User: The target is a UTRA domain-containing protein from Escherichia.

Target sequence: MGYIPLSDIIRKNLELDIHVHTVFCIKRIRYMGSTPLGIQTSWLALNDGQEITLEELLATGSLYILLEEKLAIKPLEATEIISARLPSPLERQLLELTADDVVLSCTRVTLSVERKPMEYVEMVYPASRYSYKARITKDSFSV

Starting minibinder: GRLVLTITRRFKGDSLEVFISLDDRELPLKPGTTTYEASARVKTADGKPAILRLRIRRRVEAKKDDKDATPAVVEKDVTAKLEH

Backbone model:
């Protein structure tokens, strides 16, 4: 996890200024044993010089709690788009899928109380072994 | 295909607002459990026709011991499958 070059797609989703060239990124492949269950990538709109560590994230157990407590970034609103589709060739390789497998693709944009995007997330899960489950409460903005 | 589920959640003071649509059809936030389904025709990687189905099972739980009618918990179970 750390700063990476900013792509045009991510710039658009995070509404980042043209002079911004890097973005903080967290990428995880989730496993059950040796079997991959999903790919999750998060891009964070942090201010210059701000960062979080893996140790801090593990200690809090919640990205949004960590962002609020350490960086004063508080979520206001999140929109998720969930769709079913066939996997790409790379997704089939990374998730060990066959030609008949389907994925659930999810994207999420979270806005801060300042009405600015704070996180963009892409998630891909094999539908054969995963159902998308969401429990939406006051405390459910966690990654 | 269109098989698109949109979920928006927003804090409004001490309340949580939730809006959900499936292929532009708004899904009501009434307490209880409801199942919704959408399907689309697709072609597999080898070019053969198939039907892709998206199913959402929704459970809405009202907030206990509160005069506020805003949902306390909204749970969703979304699955998809391919049929030839």
């Amino acid at each position: 996890m750390g700063y990476i070059p900013l792509s045009d797609i991510i710039r658009k989703n995070l509404e980042l200024d043209i002079h911004v060239h890097t973005v903080f990124c967290i990428k995880r492949i989730r496993y059950m044993g040796s079997t991959p269950l999903g790919i999750q990538t998060s891009w964070l709109a942090l201010n210059d010089g701000q960062e979080i560590t893996l140790e801090e994230l593990l200690a809090t157990g919640s990205l949004y709690i960590l962002l609020e407590e350490k960086l004063a970034i508080k979520p206001l609103e999140a929109t998720e788009i969930i769709s079913a589709r066939l996997p790409s060739p790379l997704e089939r390789q990374l998730l060990e899928l066959t030609a008949d497998d389907v994925v659930l693709s999810c994207t999420r944009v979270t806005l801060s109380v300042e009405r600015k995007p704070m996180e963009y997330v892409e998630m891909v899960y094999p539908a054969s072994r995963y159902s998308y489950k969401a429990r939406i409460t006051k405390d459910s903005f966690s990654v | 295909g269109r098989l698109v589920l949109t979920i928006t959640r927003r804090f409004k003071g001490d309340s949580l607002e939730v809006f959900i649509s499936l292929d532009d059809r708004e899904l009501p936030l009434k307490p209880g459990t409801t199942t919704y389904e959408a399907s689309a025709r697709v072609k597999t990687a080898d070019g053969k026709p198939a039907i892709l189905r998206l199913r959402i099972r929704r459970r809405v739980e009202a907030k206990k011991d509160d005069k506020d009618a805003t949902p306390a918990v909204v749970e969703k179970d979304v699955t998809a499958k391919l049929e030839h």

The structures are model-generated, and every effect on binding is computed from them rather than measured.

The first mutant is L16I/D24G/A45P. What does it change?

Expert: Binder loop residue L16 rests on target I136 and T137, D24 has no lasting contact, and A45 grazes target R92. The modelled interface deteriorates, and the mutant cannot be placed reliably. Branching near the backbone may fit poorly at position 16, but no edit is isolated.

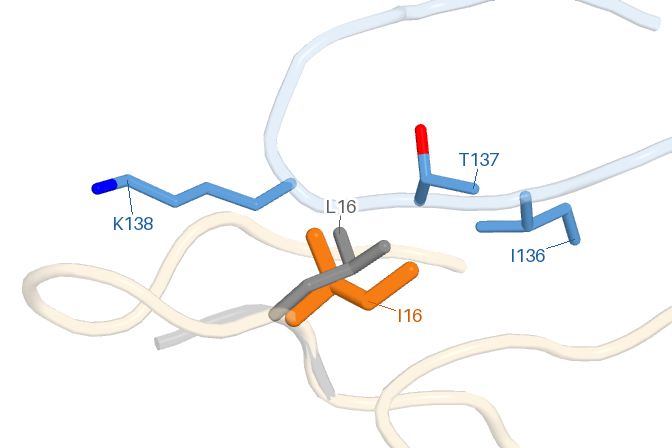
L16I beside target I136, T137 and K138, with the old side chain gray, the new one orange and the target blue. Each close-up shows one of several predicted models, with close polar atoms joined by dashes; the text follows the consensus of the predictions, so the two can differ.

User: What about L3Q/L16F/D77Y?

Expert: Besides L16, this replaces L3, which skims target I82 to A84, and D77, which hydrogen-bonds to target S131 and lies against K133. Predicted affinity is far lower, with no dependable bound structure. The rings may crowd their sites, and tyrosine removes an acid beside a lysine.

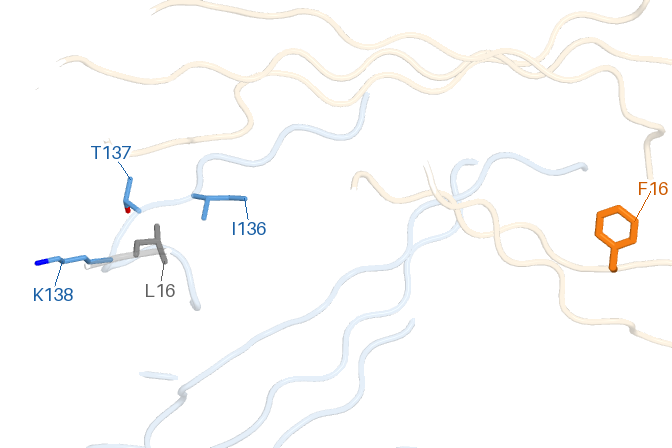
L16F laid onto the parent's pose, near target I136, T137 and K138.

User: And V4M/D14E/L82N?

Expert: In the binder, V4 brushes target I81 to S83, D14 has a backbone hydrogen bond with target K138, and L82 contacts target D100 and V102. These edits are expected to hurt greatly. The binding mode becomes uncertain, though polar asparagine plausibly covers V102 less well than leucine.

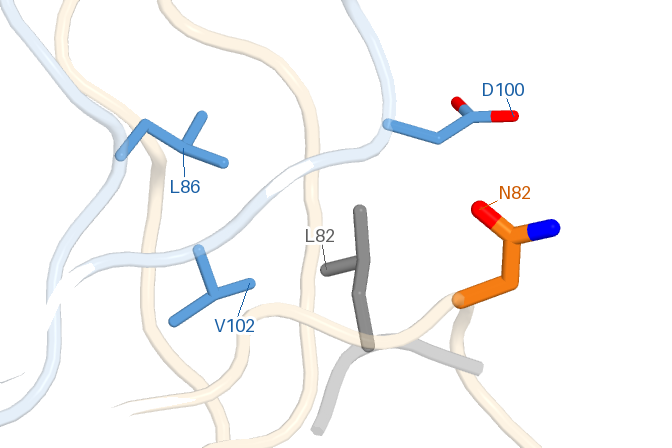
L82N laid onto the parent's pose, near target L86, D100 and V102.

User: How does T6Y/D77Q fare?

Expert: Binder T6 lightly touches target T79 to I81, while D77 sits by target S131 and K133. Predicted affinity is lower, and the placement is unreliable. Glutamine can still hydrogen-bond, so the lost charge may matter, but the bulky tyrosine could equally be responsible.

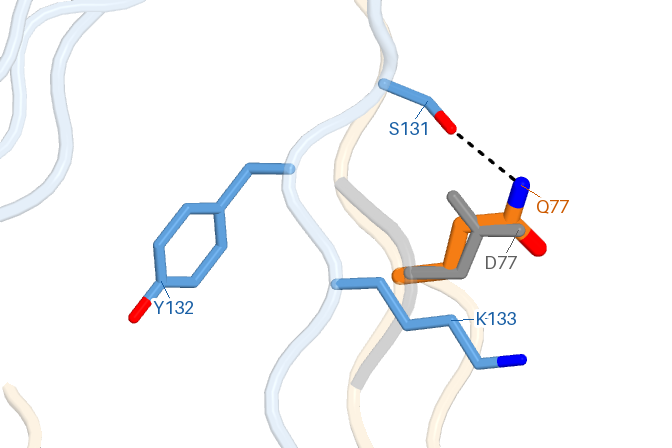
D77Q beside target S131, Y132 and K133.

User: Next is R10K/V73A.

Expert: Binder R10 forms a salt bridge with target E77, and V73 leans on target R135 and T137. The modelled interface deteriorates, leaving no trustworthy arrangement. Lysine keeps the charge, so the cause may be its different shape or alanine's smaller surface.

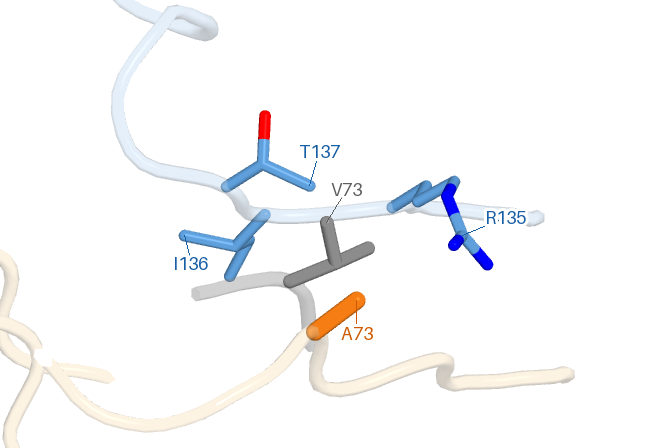
V73A beside target R135, I136 and T137.

User: What happens with L5D/L52K/A80I?

Expert: Binder L5 meets target I82 through both backbone and side chain. L52 covers target A84, R85 and V102, and A80 just reaches target A84, V102, L104 and A127. Predicted affinity is much lower, and the model settles on no clear complex. Putting charges against this largely hydrophobic surface is probably costly.

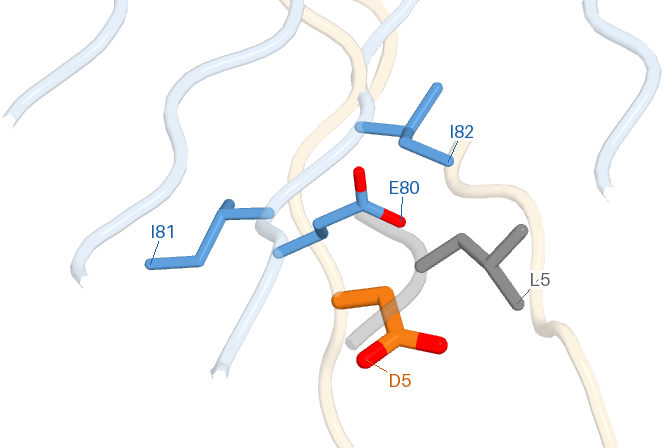
L5D laid onto the parent's pose, near target E80, I81 and I82.

User: And R10K/F11I/A80I?

Expert: Alongside R10 and A80, this changes binder F11, which bonds to the backbone of target L76 and touches K138 and F141. The modelled interface deteriorates sharply, with no credible placement. R10K and A80I each appear in an earlier losing mutant, so F11I need not be the cause.

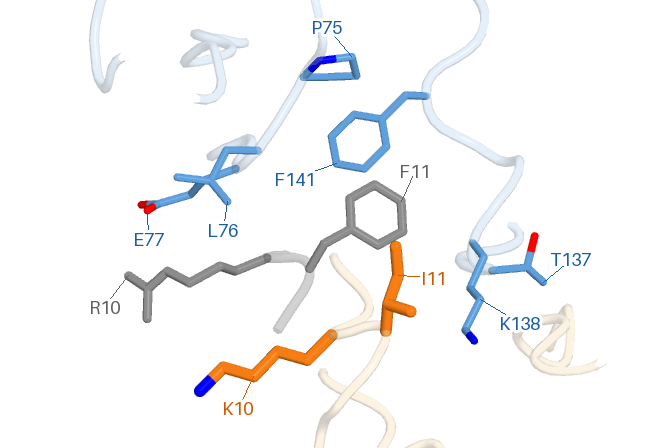
F11I and R10K laid onto the parent's pose, near target P75, L76, E77, K138 and F141.

User: What does A45P/K76I/D77E do?

Expert: Binder A45 grazes target R92, K76 pairs with the backbone of target A134, and D77 meets target S131 and K133. Predicted affinity is far higher, and this becomes the parent. I76 and E77 keep those contacts, P45 also brushes target A99, and binder I7 now touches target I82. Isoleucine may steady the strand while glutamate keeps an acid near K133, but the credit cannot be divided.

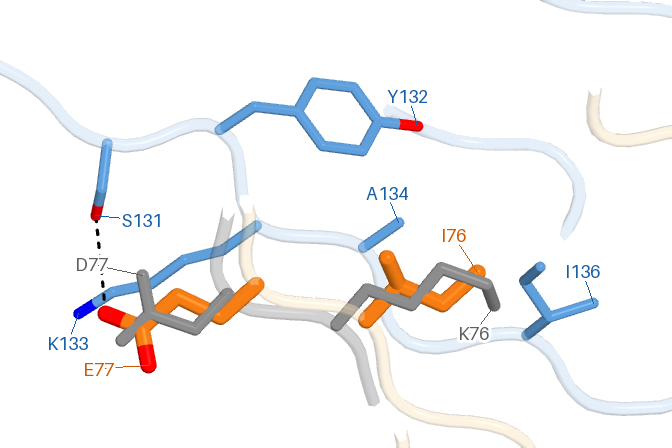
K76I and D77E beside target S131, Y132, K133, A134 and I136.

User: From there, R10F/E75Y/E77D?

Expert: Binder R10 and E75 form salt bridges with target E77 and R135, respectively, and binder E77 hydrogen-bonds to target S131. Predicted affinity is about the same, so the parent stays. Both bridges go, but F10 still touches target E77, Y75 hydrogen-bonds to R135, and D77 trades the S131 bond for a bridge to K133. The exchanges may cancel out.

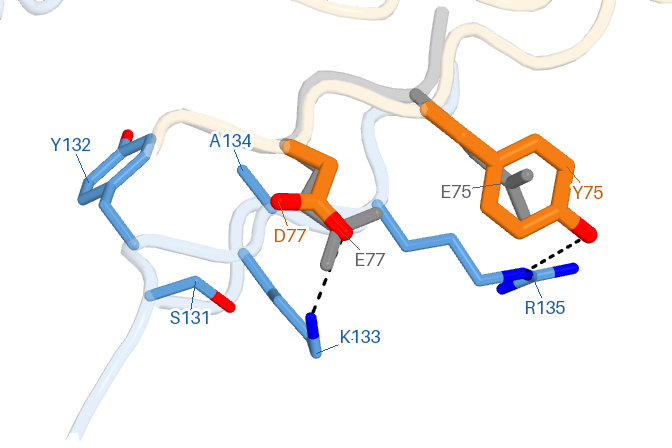
E77D and E75Y beside target S131, Y132, K133, A134 and R135.

User: How about R9F/L54Y/A80V?

Expert: Binder R9 pairs with the backbone of target A78, bridges to E80 and touches I136 and F141. L54 skims target A84 and L104, and A80 rests on L104. The combination is expected to hurt. F9 keeps the backbone bond and packing but loses the bridge, while Y54 and V80 press on target A84. Binder L52 and T79 lose contact with target R85 and S131, so crowding may contribute.

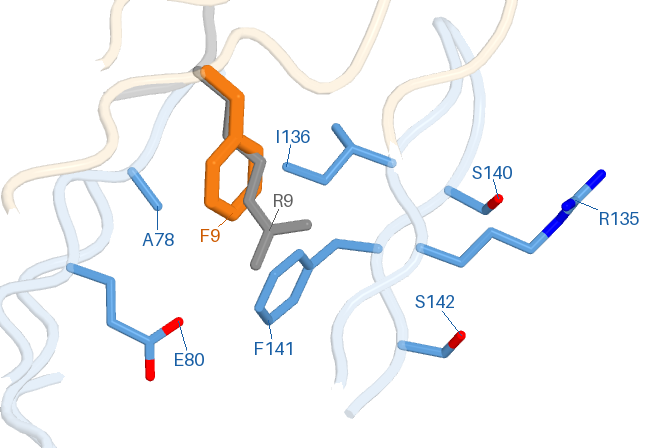
R9F beside target A78, E80, I136 and F141.

User: And V74S/I76M/L82R?

Expert: Binder V74 and I76 pair with the backbone of target I136 and A134, and L82 lies on target D100 and V102. The modelled interface deteriorates. Both backbone bonds survive, and R82 bridges to D100 and bonds to target A99, but leaves V102. Binder I7 and R9 also lose packing. The new polar contacts apparently do not repay the lost hydrophobic ones.

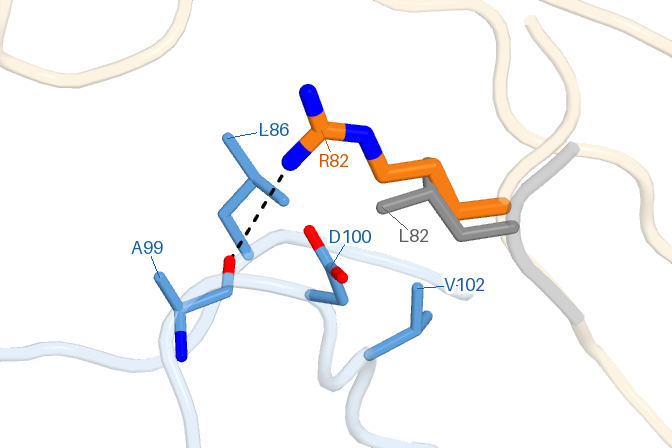
L82R beside target L86, A99, D100 and V102.

User: What about F11I/E75S/I76F?

Expert: Binder F11 meets target L76, K138 and F141, E75 bridges to target R135, and I76 pairs with target A134. Predicted affinity hardly moves, and the parent stands. I11 keeps the same partners, S75 gives up the bridge, and F76 adds contact with target I136. That bridge seems dispensable, or the added packing compensates.

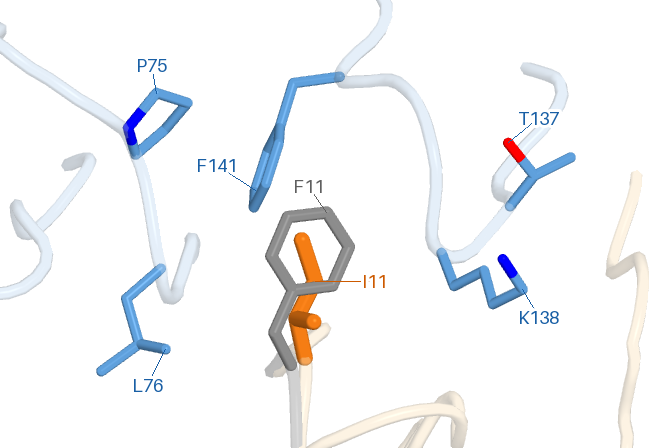
F11I beside target P75, L76, T137, K138 and F141.

User: Next, I7V/R10A/E75R?

Expert: Binder I7 pairs with the backbone of target E80 and nestles against I82 and Y132, while R10 and E75 bridge to target E77 and R135. These edits are expected to hurt badly, and the bound arrangement is unresolved. Since both bridges can go in other mutants, likelier causes are the shorter side chains or repulsion between binder R75 and target R135.

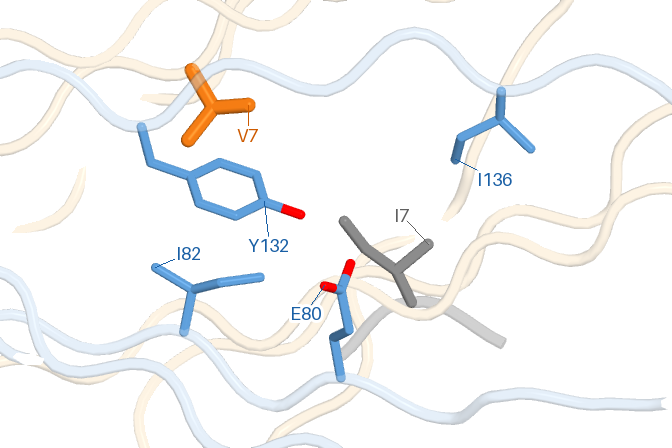
I7V laid onto the parent's pose, near target E80, I82, Y132 and I136.

User: What does L3P/D24G do?

Expert: Binder loop residue L3 only skims target I82 to A84, and D24 makes no consistent contact. The modelled interface improves, making this the parent. Neither new residue adds contacts. Elsewhere, binder I76 gains target Y132, while R9 loses target F141 and F11 loses target K138. The contacts do not explain the gain, which might come from altered loop shape.

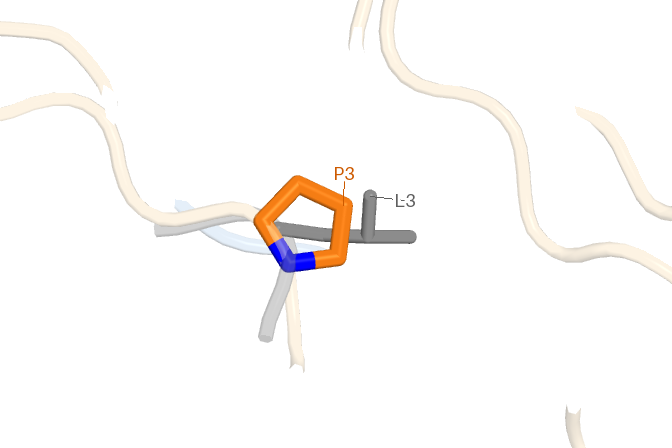
L3P, with no target residue close enough to be drawn.

User: And R10Y/T79F/L82H?

Expert: Binder R10 touches target L76 and bridges to E77, near the like-charged R115. T79 meets target S131, and L82 covers target D100 and V102. Predicted affinity is lower. Y10 touches target E77 without a bridge, F79 stays on S131, and H82 keeps its partners and bonds to D100's backbone. Binder I76 loses target Y132, which may matter, but the cause is unclear.

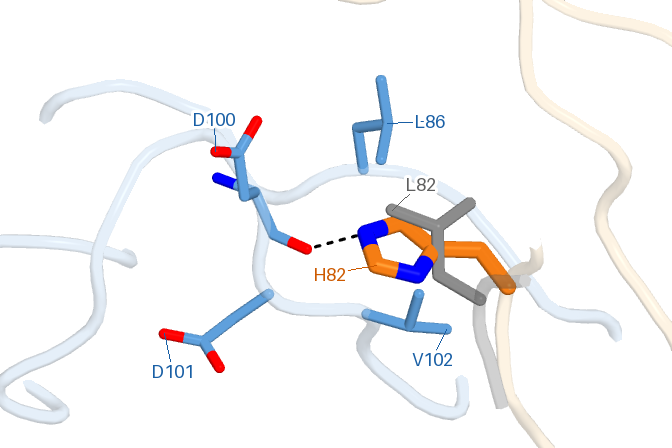
L82H beside target L86, D100, D101 and V102.

User: What about F11P/D65N?

Expert: Binder F11 now spreads over target Y64, P75 to A78, T110 and F141, with a backbone bond to L76. D65 has no persistent partner. The modelled interface is essentially as good as before, and the parent is kept. P11 retains only packing against L76, as proline cannot donate a backbone hydrogen bond. Binder R9 loses its bridge to target E80 but gains S140 and F141, which may compensate.

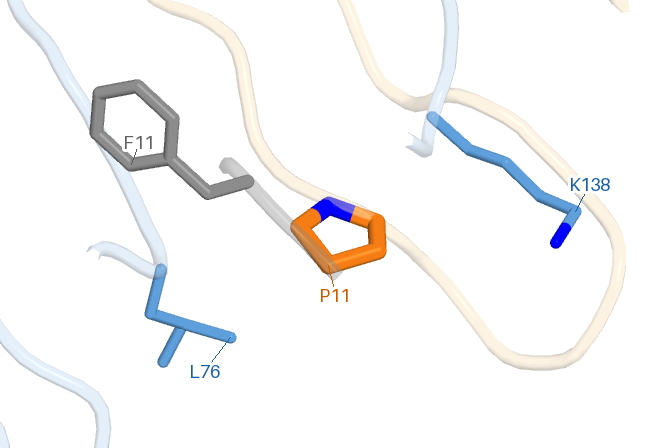
F11P near target L76 and K138, with the old binder laid onto the new pose.

User: Which design comes out best, and what does this target want?

Expert: The best carries L3P/D24G/A45P/K76I/D77E, with far higher predicted affinity than the start and a confidently modelled interface.

Final sequence: GRPVLTITRRFKGDSLEVFISLDGRELPLKPGTTTYEASARVKTPDGKPAILRLRIRRRVEAKKDDKDATPAVVEIEVTAKLEH

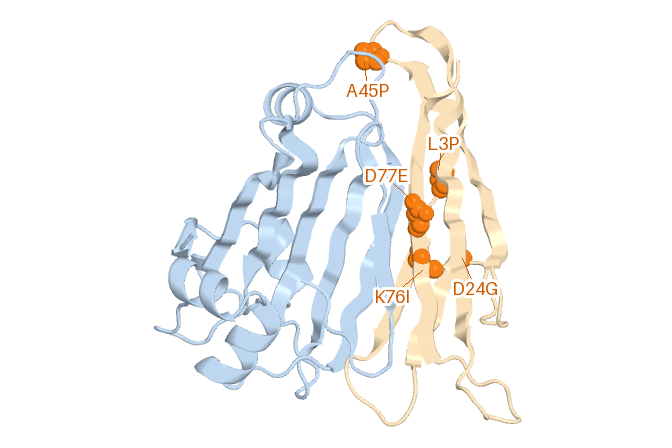
The final complex, with the target pale blue, the binder pale orange and changed side chains as orange spheres.

The predictions favor a binder that pairs with two target strands. Binder positions 5, 7, 9 and 11 bond to the backbone of target I82, E80, A78 and L76, while 74, 76 and 78 bond to target I136, A134 and Y132.

Around that frame, they favor hydrophobic side chains: binder L5, I7, I76 and V78 over target I82 and Y132, L16 by target I136, V73 by target T137, and L52 and L82 by target V102. An acid suits binder position 77, near target K133, and R9 complements target E80. Positions 11 and 75 seem more forgiving, and a phenylalanine is tolerated at 10.

The predictions disfavor mutants that put charged or polar residues at binder positions 5, 52 or 82, enlarge A80, neutralize position 77 or set an arginine against target R135. Every mutant combines edits, so these preferences remain inferences.